Client: The target is a bacterial cobalamin adenosyltransferase.

Target sequence: MLYQKYALTQSLALKILEAVTNKAKEFGIKINAAIVDEGANLKAFIRMDEAALLSSDIAQNKAYTAAAFGKPTHEWYPMIKDEPALLTGIVHTDKLVVFGGGIPLIYNSIIVGGIGVSGGSAIEDVQCAEAGAKVFEQYAYLNL

Starting minibinder sequence: QTFKERYDELLEASKDRVLKTVAALQQAGNTVDKYFDDDGNVVLVITDPDGNESRQTLKVEPQ

Predicted complex (target, then binder):
């Protein structure tokens, strides 16, 4: 038997990145932002001029983690903080990010992809990612 | 004017209310169609899983 998935379009991925970078400009920060698809494969990426190069891989890993786990990356720490073996061991998992800035793209309980933002404070990265997620939801639920 | 064009002219709070209402209805298994009425409010035409149709009007404000 087979089941169907939603494929994030190029057009929507670019609209999401536009919203993310516009929010970063409002904060006066320079960020990297990544969008992954339903398989957690890179779909779109932007590095703002003067953004830190290290944040490139971090943004991609945040997007990967969010899509692959189906939860915001900042939800990891509360979940693992009281499990010492897990807390110290899970950080060796490839691509896993357990701090804020990654948000899954979900439509009707189905994971469509993920957003990752890196380059500001943890709160700023989350808020930039949230701006992108709102655009995704507007197009997905309102058929804009 | 398209629905998108009129939607984009709404105050952010009105945009958020329309989005959250439609998303919740769809997550509950409904089909939701939408349009602006003559008073500039958003009308949702809701079809439940049994095929029963109802309407909900959301008061909205432009920017």
């Amino acid at each position: 038997m087979l089941y169907q998935k939603y494929a994030l379009t190029q057009s929507l991925a670019l609209k999401i990145l536009e919203a993310v970078t516009n929010k970063a400009k409002e904060f006066g920060i320079k960020i990297n932002a990544a969008i992954v698809d339903e398989g957690a494969n890179l779909k779109a990426f932007i590095r703002m001029d003067e953004a830190a190069l290290l944040s490139s891989d971090i943004a991609q890993n945040k997007a990967y983690t969010a899509a692959a786990f189906g939860k915001p990356t900042h939800e990891w720490y509360p979940m693992i903080k009281d499990e010492p073996a897990l807390l110290t061991g899970i950080v060796h998992t490839d691509k896993l990010v357990v701090f804020g800035g990654g948000i899954p793209l979900i439509y009707n309980s189905i994971i469509v992809g993920g957003i990752g933002v890196s380059g500001g404070s943890a709160i700023e990265d989350v808020q930039c990612a949230e701006a992108g997620a709102k655009v995704f939801e507007q197009y997905a639920y309102l058929n804009l | 004017q398209t629905f998108k064009e009129r939607y984009d002219e709404l105050l952010e709070a009105s945009k958020d209310r329309v989005l959250k209402t439609v998303a919740a209805l769809q997550q509950a298994g409904n089909t939701v169609d939408k349009y602006f009425d003559d008073d500039g409010n958003v009308v949702l035409v809701i079809t439940d899983p049994d095929g029963n149709e109802s309407r909900q009007t959301l008061k909205v404000e432009p920017q």

Consultant: All structures and binding outcomes here are model predictions, not measurements.

Client: Does the binder's Tyr7Asn and Leu19Thr variant represent an improvement in binding?

Consultant: No, a large predicted regression. Tyr7, in the binder's first helix, lies against target Gln138, Leu142 and Leu144, while Leu19, in its second helix, meets target Glu137, Gln138 and Leu142. The variant has no reliable placement on the target. Smaller polar side chains probably cover this surface poorly, though the two effects can't be separated.

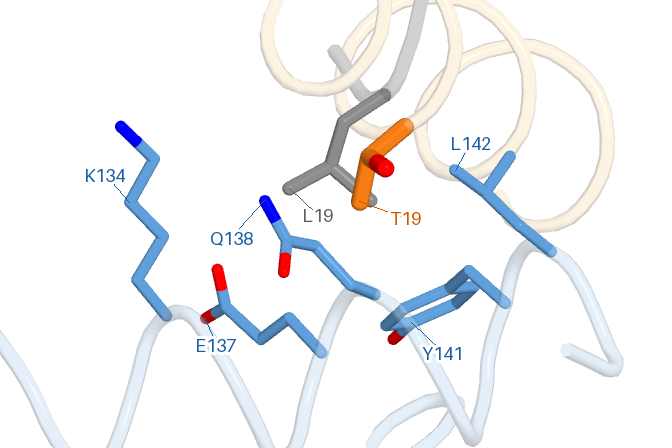
Leu19Thr is overlaid on the earlier pose, old side chain gray and new orange, with target Lys134, Glu137, Gln138, Tyr141 and Leu142 in blue. In every panel, a dashed line is a polar contact in that particular model; the text counts only contacts that most of the models share.

Client: Is the Asp8Phe variant worse at binding than the starting design?

Consultant: Yes, it is predicted to be far worse. Asp8, in the first helix, has no consistent target contact, and the variant's position is uncertain, so the contacts don't explain the loss.

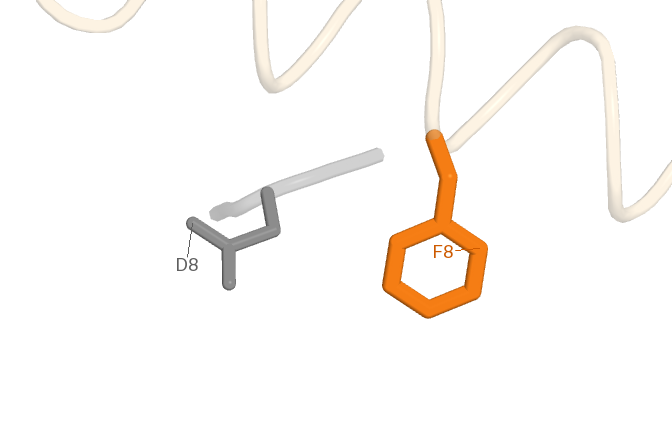
Asp8Phe is overlaid on the earlier pose, with no target residue near enough to draw.

Client: If I introduce Asp16Leu, what happens to binding?

Consultant: Predicted binding decreases sharply. Asp16, in the second helix, forms a salt bridge with target Lys134. Leucine has no charge to offer that lysine, which may be why no dependable complex emerges.

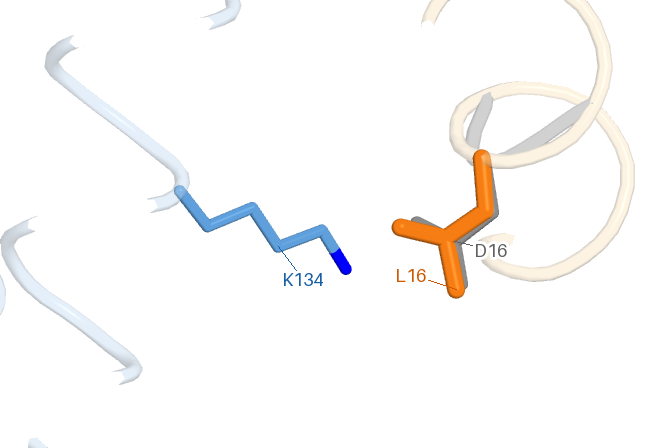
Asp16Leu is overlaid on the earlier pose beside target Lys134.

Client: Is Ala23Asn likely to gain or lose affinity?

Consultant: It is expected to lose a great deal. Ala23, in the second helix, rests against target Tyr141. The variant can't be placed reliably; the spot beside that ring probably suits a methyl group better than a larger, polar amide.

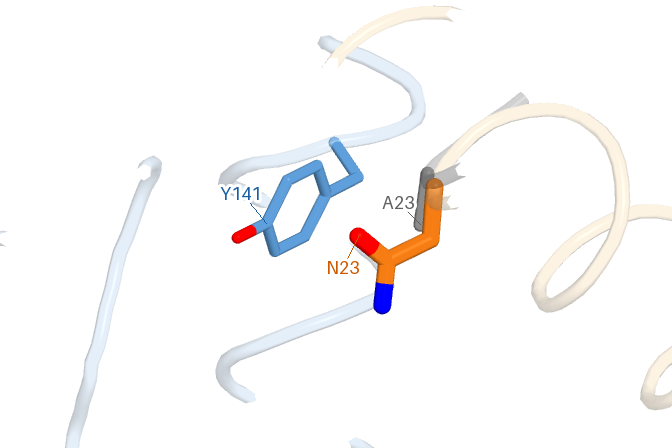
Ala23Asn is shown beside target Tyr141.

Client: Would you label Val18Phe beneficial, detrimental or neutral?

Consultant: Strongly detrimental, as modelled. Val18, in the second helix, only grazes target Leu142. A bulky ring might disturb the binder's own packing, but the variant's pose is too uncertain to tell.

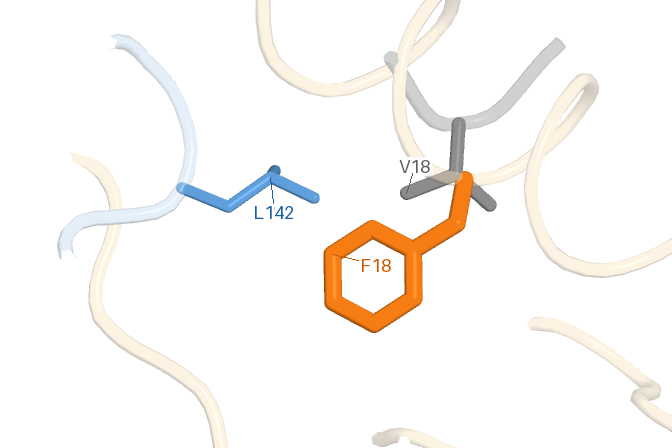
Val18Phe is shown near target Leu142.

Client: Do Phe3Ile and Lys34Arg together improve binding?

Consultant: No, the prediction is a large regression, with no trustworthy pose. Phe3, in the first helix, leans on target Leu144. Lys34, in the first strand, lies against target Leu142 and hydrogen-bonds to its backbone. Both edits keep their chemical class, so shape may matter at either position or both.

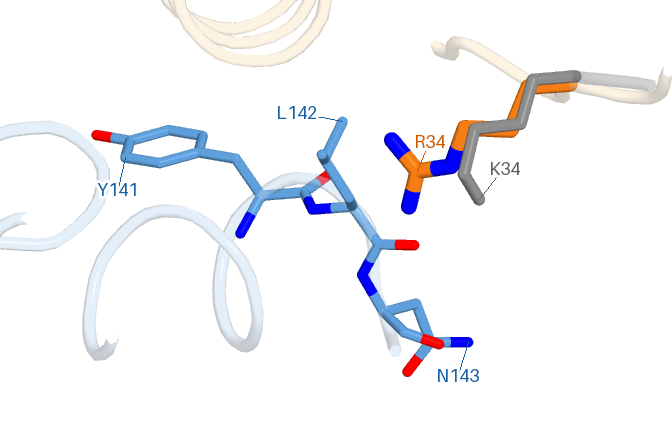
Lys34Arg is overlaid on the earlier pose with target Tyr141, Leu142 and Asn143.

Client: Is Gln27Tyr worse at binding than the best design so far?

Consultant: Yes, it is predicted to be worse than the start, which still leads. Gln27, in the second helix, hydrogen-bonds to target Tyr141. A rigid ring may be unable to reproduce that flexible polar contact, although the new arrangement is unclear.

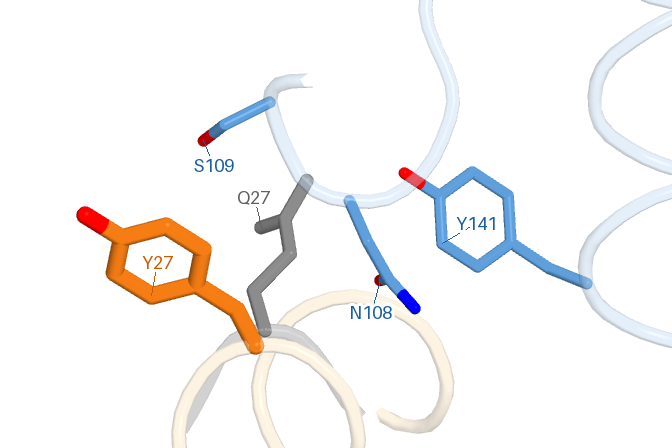
Gln27Tyr is shown with target Asn108, Ser109 and Tyr141.

Client: What happens to binding with Val22Asp?

Consultant: Computed binding drops steeply. Val22, in the second helix, sits against target Leu142, and the variant has no convincing pose. Burying a carboxylate against leucine, with nothing to replace its surrounding water, is probably costly.

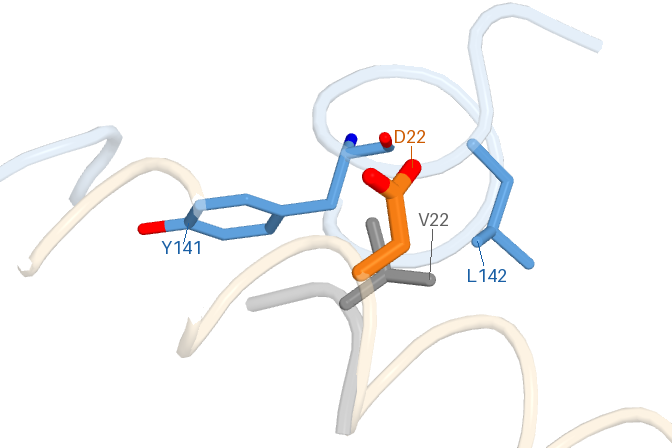
Val22Asp is overlaid on the earlier pose beside target Tyr141 and Leu142.

Client: Should I expect Gln26Trp to gain or lose affinity?

Consultant: Expect a large loss. Gln26, in the second helix, hydrogen-bonds to target Tyr107 and touches target Tyr141. Tryptophan may be too bulky between those rings, but there is no reliable complex to confirm that.

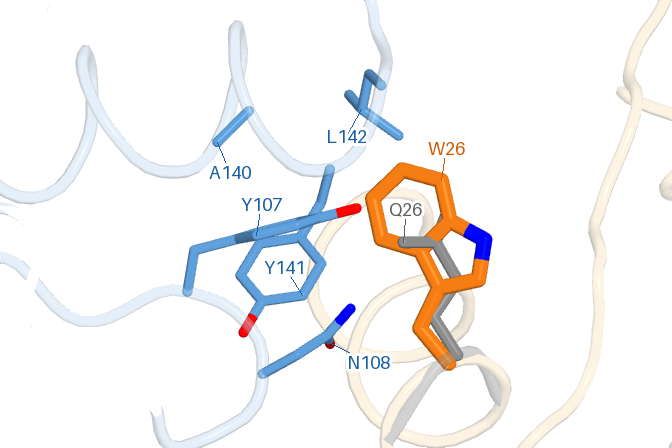
Gln26Trp is overlaid on the earlier pose with target Tyr107, Asn108 and Tyr141.

Client: Is Lys4Arg with Gln26Glu beneficial, detrimental or neutral?

Consultant: Detrimental, by prediction. Lys4, in the first helix, lies along target Tyr139 and Leu144. Arginine keeps only the Leu144 contact and sits near the like charge of target Lys15. Binder Glu26 retains glutamine's contacts, which casts suspicion on position 4, but its new negative charge could also contribute.

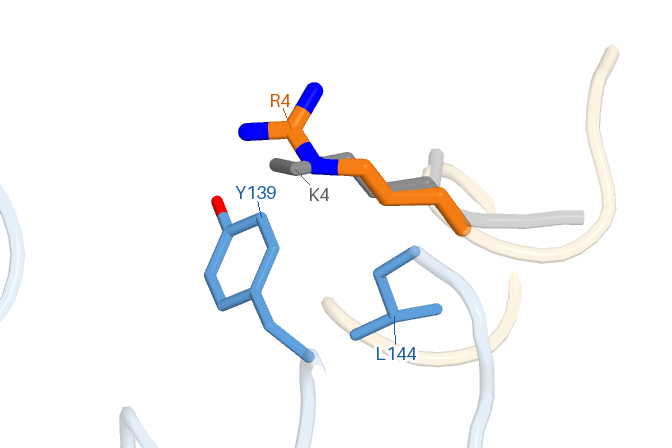
Lys4Arg is shown with target Tyr139 and Leu144.

Client: Does Val18Gln improve binding?

Consultant: No, it is a large computed regression, with an uncertain pose. Valine's slight contact with target Leu142 hardly explains that. Since phenylalanine also fares badly, a compact nonpolar residue may be supporting the binder's fold.

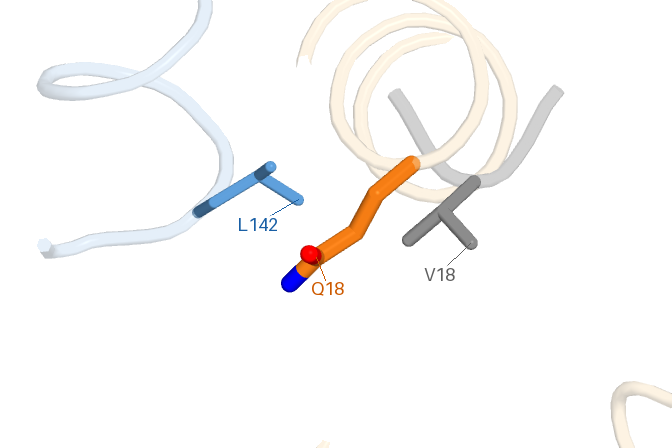
Val18Gln is overlaid on the earlier pose near target Leu142.

Client: Is the design with Tyr7Phe and Gln27His worse than the best so far?

Consultant: Yes, predicted binding is far worse, so no edit yet carries forward. Phenylalanine removes a hydroxyl from the ring that meets target Gln138, and histidine replaces the amide bonded to target Tyr141. Either could matter, and there is no dependable pose to decide between them.

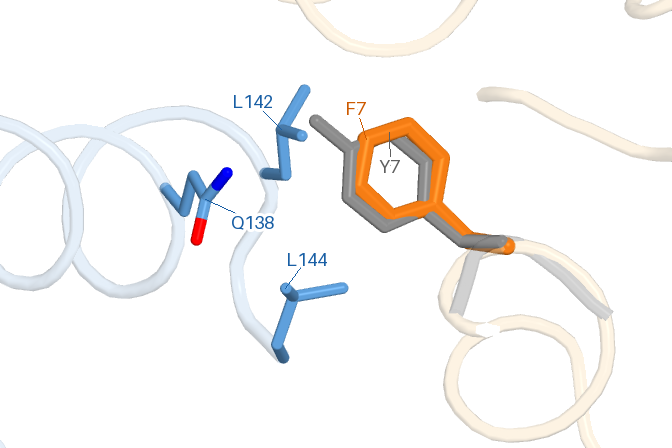
Tyr7Phe is overlaid on the earlier pose with target Gln138, Leu142 and Leu144.

Client: If I introduce Lys15Gln and Gln26Ser, what happens to binding?

Consultant: Predicted binding increases greatly, and both edits carry forward. Binder Lys15, in the second helix, has no regular partner, whereas glutamine brushes target Gln138. Binder Ser26 stays against target Tyr141 but hydrogen-bonds to Asn108, in a target loop, instead of Tyr107. The short hydroxyl side chain may fit better, or shedding lysine's charge may help; neither edit can take sole credit.

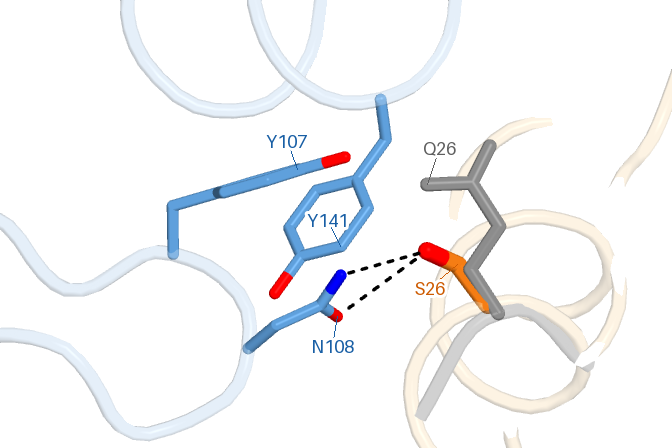
Gln26Ser is shown with target Tyr107, Asn108 and Tyr141.

Client: Is Ser26Met likely to gain or lose affinity from there?

Consultant: It is predicted to lose affinity. Methionine touches both target Tyr107 and Tyr141 but gives up the hydrogen bond to target Asn108. The added packing apparently doesn't compensate, so serine stays.

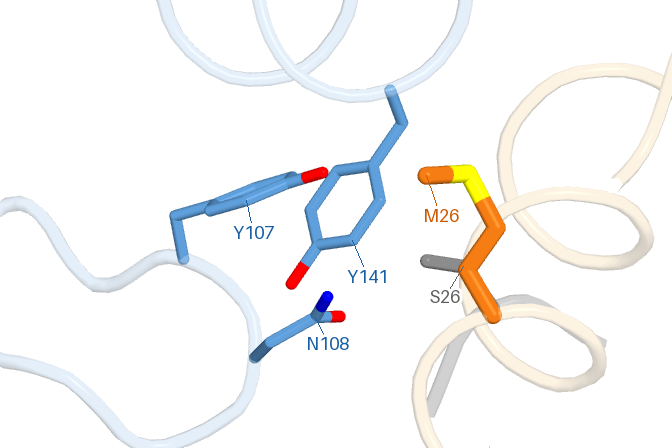
Ser26Met is shown with target Tyr107, Asn108 and Tyr141.

Client: Which label fits Lys4Asn: beneficial, detrimental or neutral?

Consultant: Strongly detrimental in the model. Asparagine reaches target Leu144 but not Tyr139. Binder Tyr7 also loses a hydrogen bond it makes to target Gln138 in the best design so far, though binder Gln27 gains a backbone hydrogen bond with target Asn108. Arginine misses target Tyr139 too, suggesting that lysine's long, slender chain suits that ring.

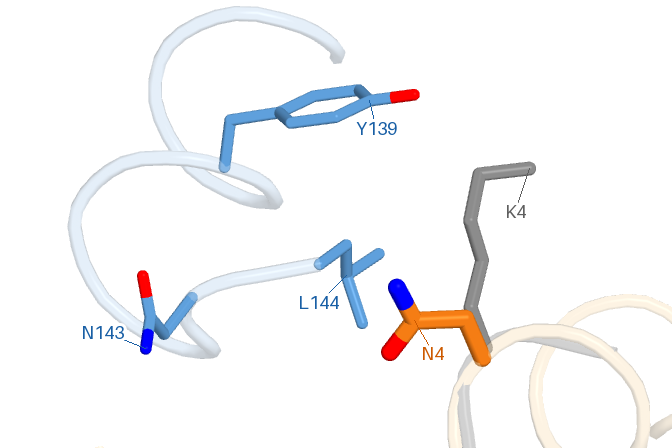
Lys4Asn is shown with target Tyr139, Asn143 and Leu144.

Client: Does Gln27Arg represent an improvement?

Consultant: Yes, a predicted improvement, and it carries forward. Where glutamine hydrogen-bonds to target Tyr141, arginine forms a salt bridge with target Glu137 and a backbone hydrogen bond with target Asn108. Its reach and positive charge plausibly suit that glutamate.

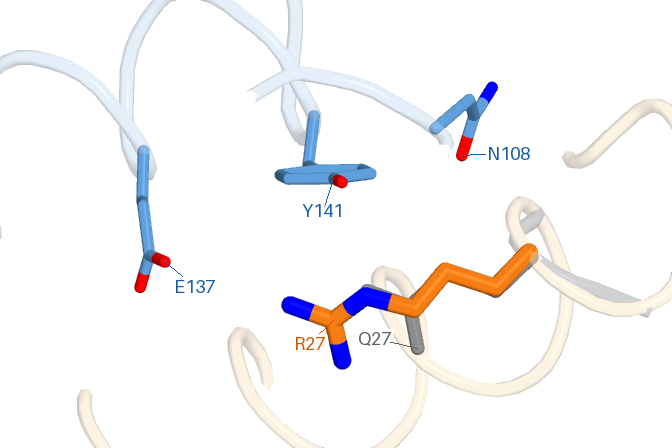
Gln27Arg is shown with target Asn108, Glu137 and Tyr141.

Client: On this background, is Asp8Phe worse than the best design so far?

Consultant: No, it is predicted to be better, and it is kept. Aspartate has no stable contact, while phenylalanine settles against target Tyr139 and Leu144, probably extending the hydrophobic interface. Meanwhile binder Lys4 comes near the like charge of target Lys15, and binder Val22 loses a contact with target Tyr141. The same edit does badly on the starting design, so its value appears to depend on the intervening edits.

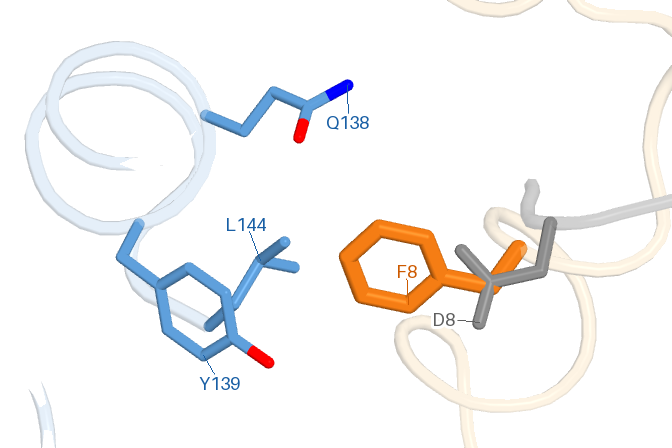
Asp8Phe is shown with target Gln138, Tyr139 and Leu144.

Client: What happens to binding if I add Ser26Thr?

Consultant: Modelled binding decreases sharply. Threonine still touches target Tyr141 but loses the bond to target Asn108. Binder Lys4 also leaves target Tyr139, and binder Glu12 and Asp16 lose their salt bridges to target Lys134. The extra methyl group may shift how the whole binder sits.

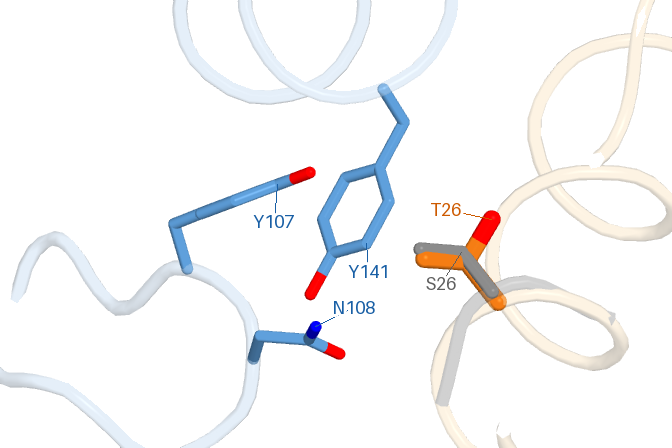
Ser26Thr is shown with target Tyr107, Asn108 and Tyr141.

Client: Is the reversal Arg27Gln likely to gain or lose affinity?

Consultant: Likely neither; predicted affinity roughly holds, and arginine stays. Both residues touch and hydrogen-bond to target Tyr141 here. Glutamine gives up the salt bridge with target Glu137 and adds a backbone hydrogen bond with target Asn108, so the bridge seems dispensable in this design.

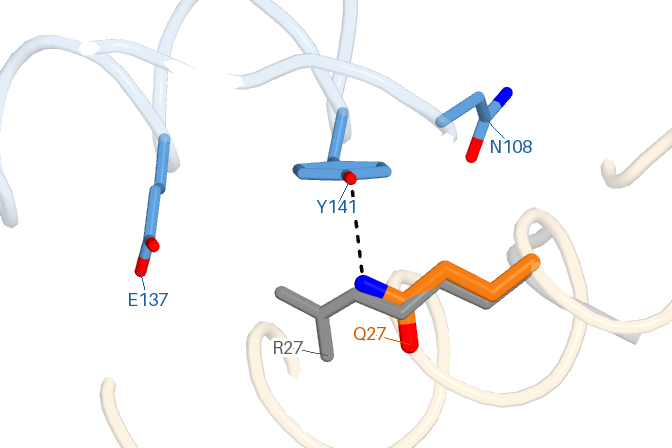
Arg27Gln is shown with target Asn108, Glu137 and Tyr141.

Client: Which design is best overall?

Consultant: The one carrying Asp8Phe, Lys15Gln, Gln26Ser and Gln27Arg. It is predicted to bind far better than the start, with a confidently modelled interface.

Final sequence: QTFKERYFELLEASQDRVLKTVAALSRAGNTVDKYFDDDGNVVLVITDPDGNESRQTLKVEPQ

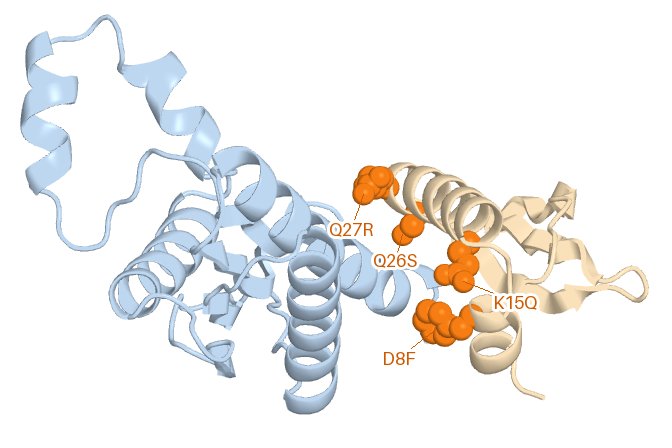
The final complex shows the target in pale blue and the binder in pale orange, with side chains changed from the start as orange spheres.

Client: What does this target want from a binder?

Consultant: The predictions favor nonpolar cover for target Tyr139, Tyr141, Leu142 and Leu144. The binder supplies it through aromatic Phe3, Tyr7 and Phe8, the long chains of Lys4 and Lys34, and aliphatic Leu19, Val22 and Ala23. Phe8 helps only on the already edited background.

Around that patch, they favor polar partners: binder Glu12 and Asp16 for target Lys134, binder Tyr7 and Gln15 hydrogen-bonding to target Gln138, and binder Lys34 for the backbone of target Leu142. Binder position 26 does best with a small serine facing target Asn108, while position 27 accepts arginine or glutamine in the final design.

On the binder, they argue against bulk or branching at 26, tyrosine at 27, aspartate at 22, asparagine at 4 or 23, and leucine at 16. They also favor keeping Val18, despite how little it touches the target.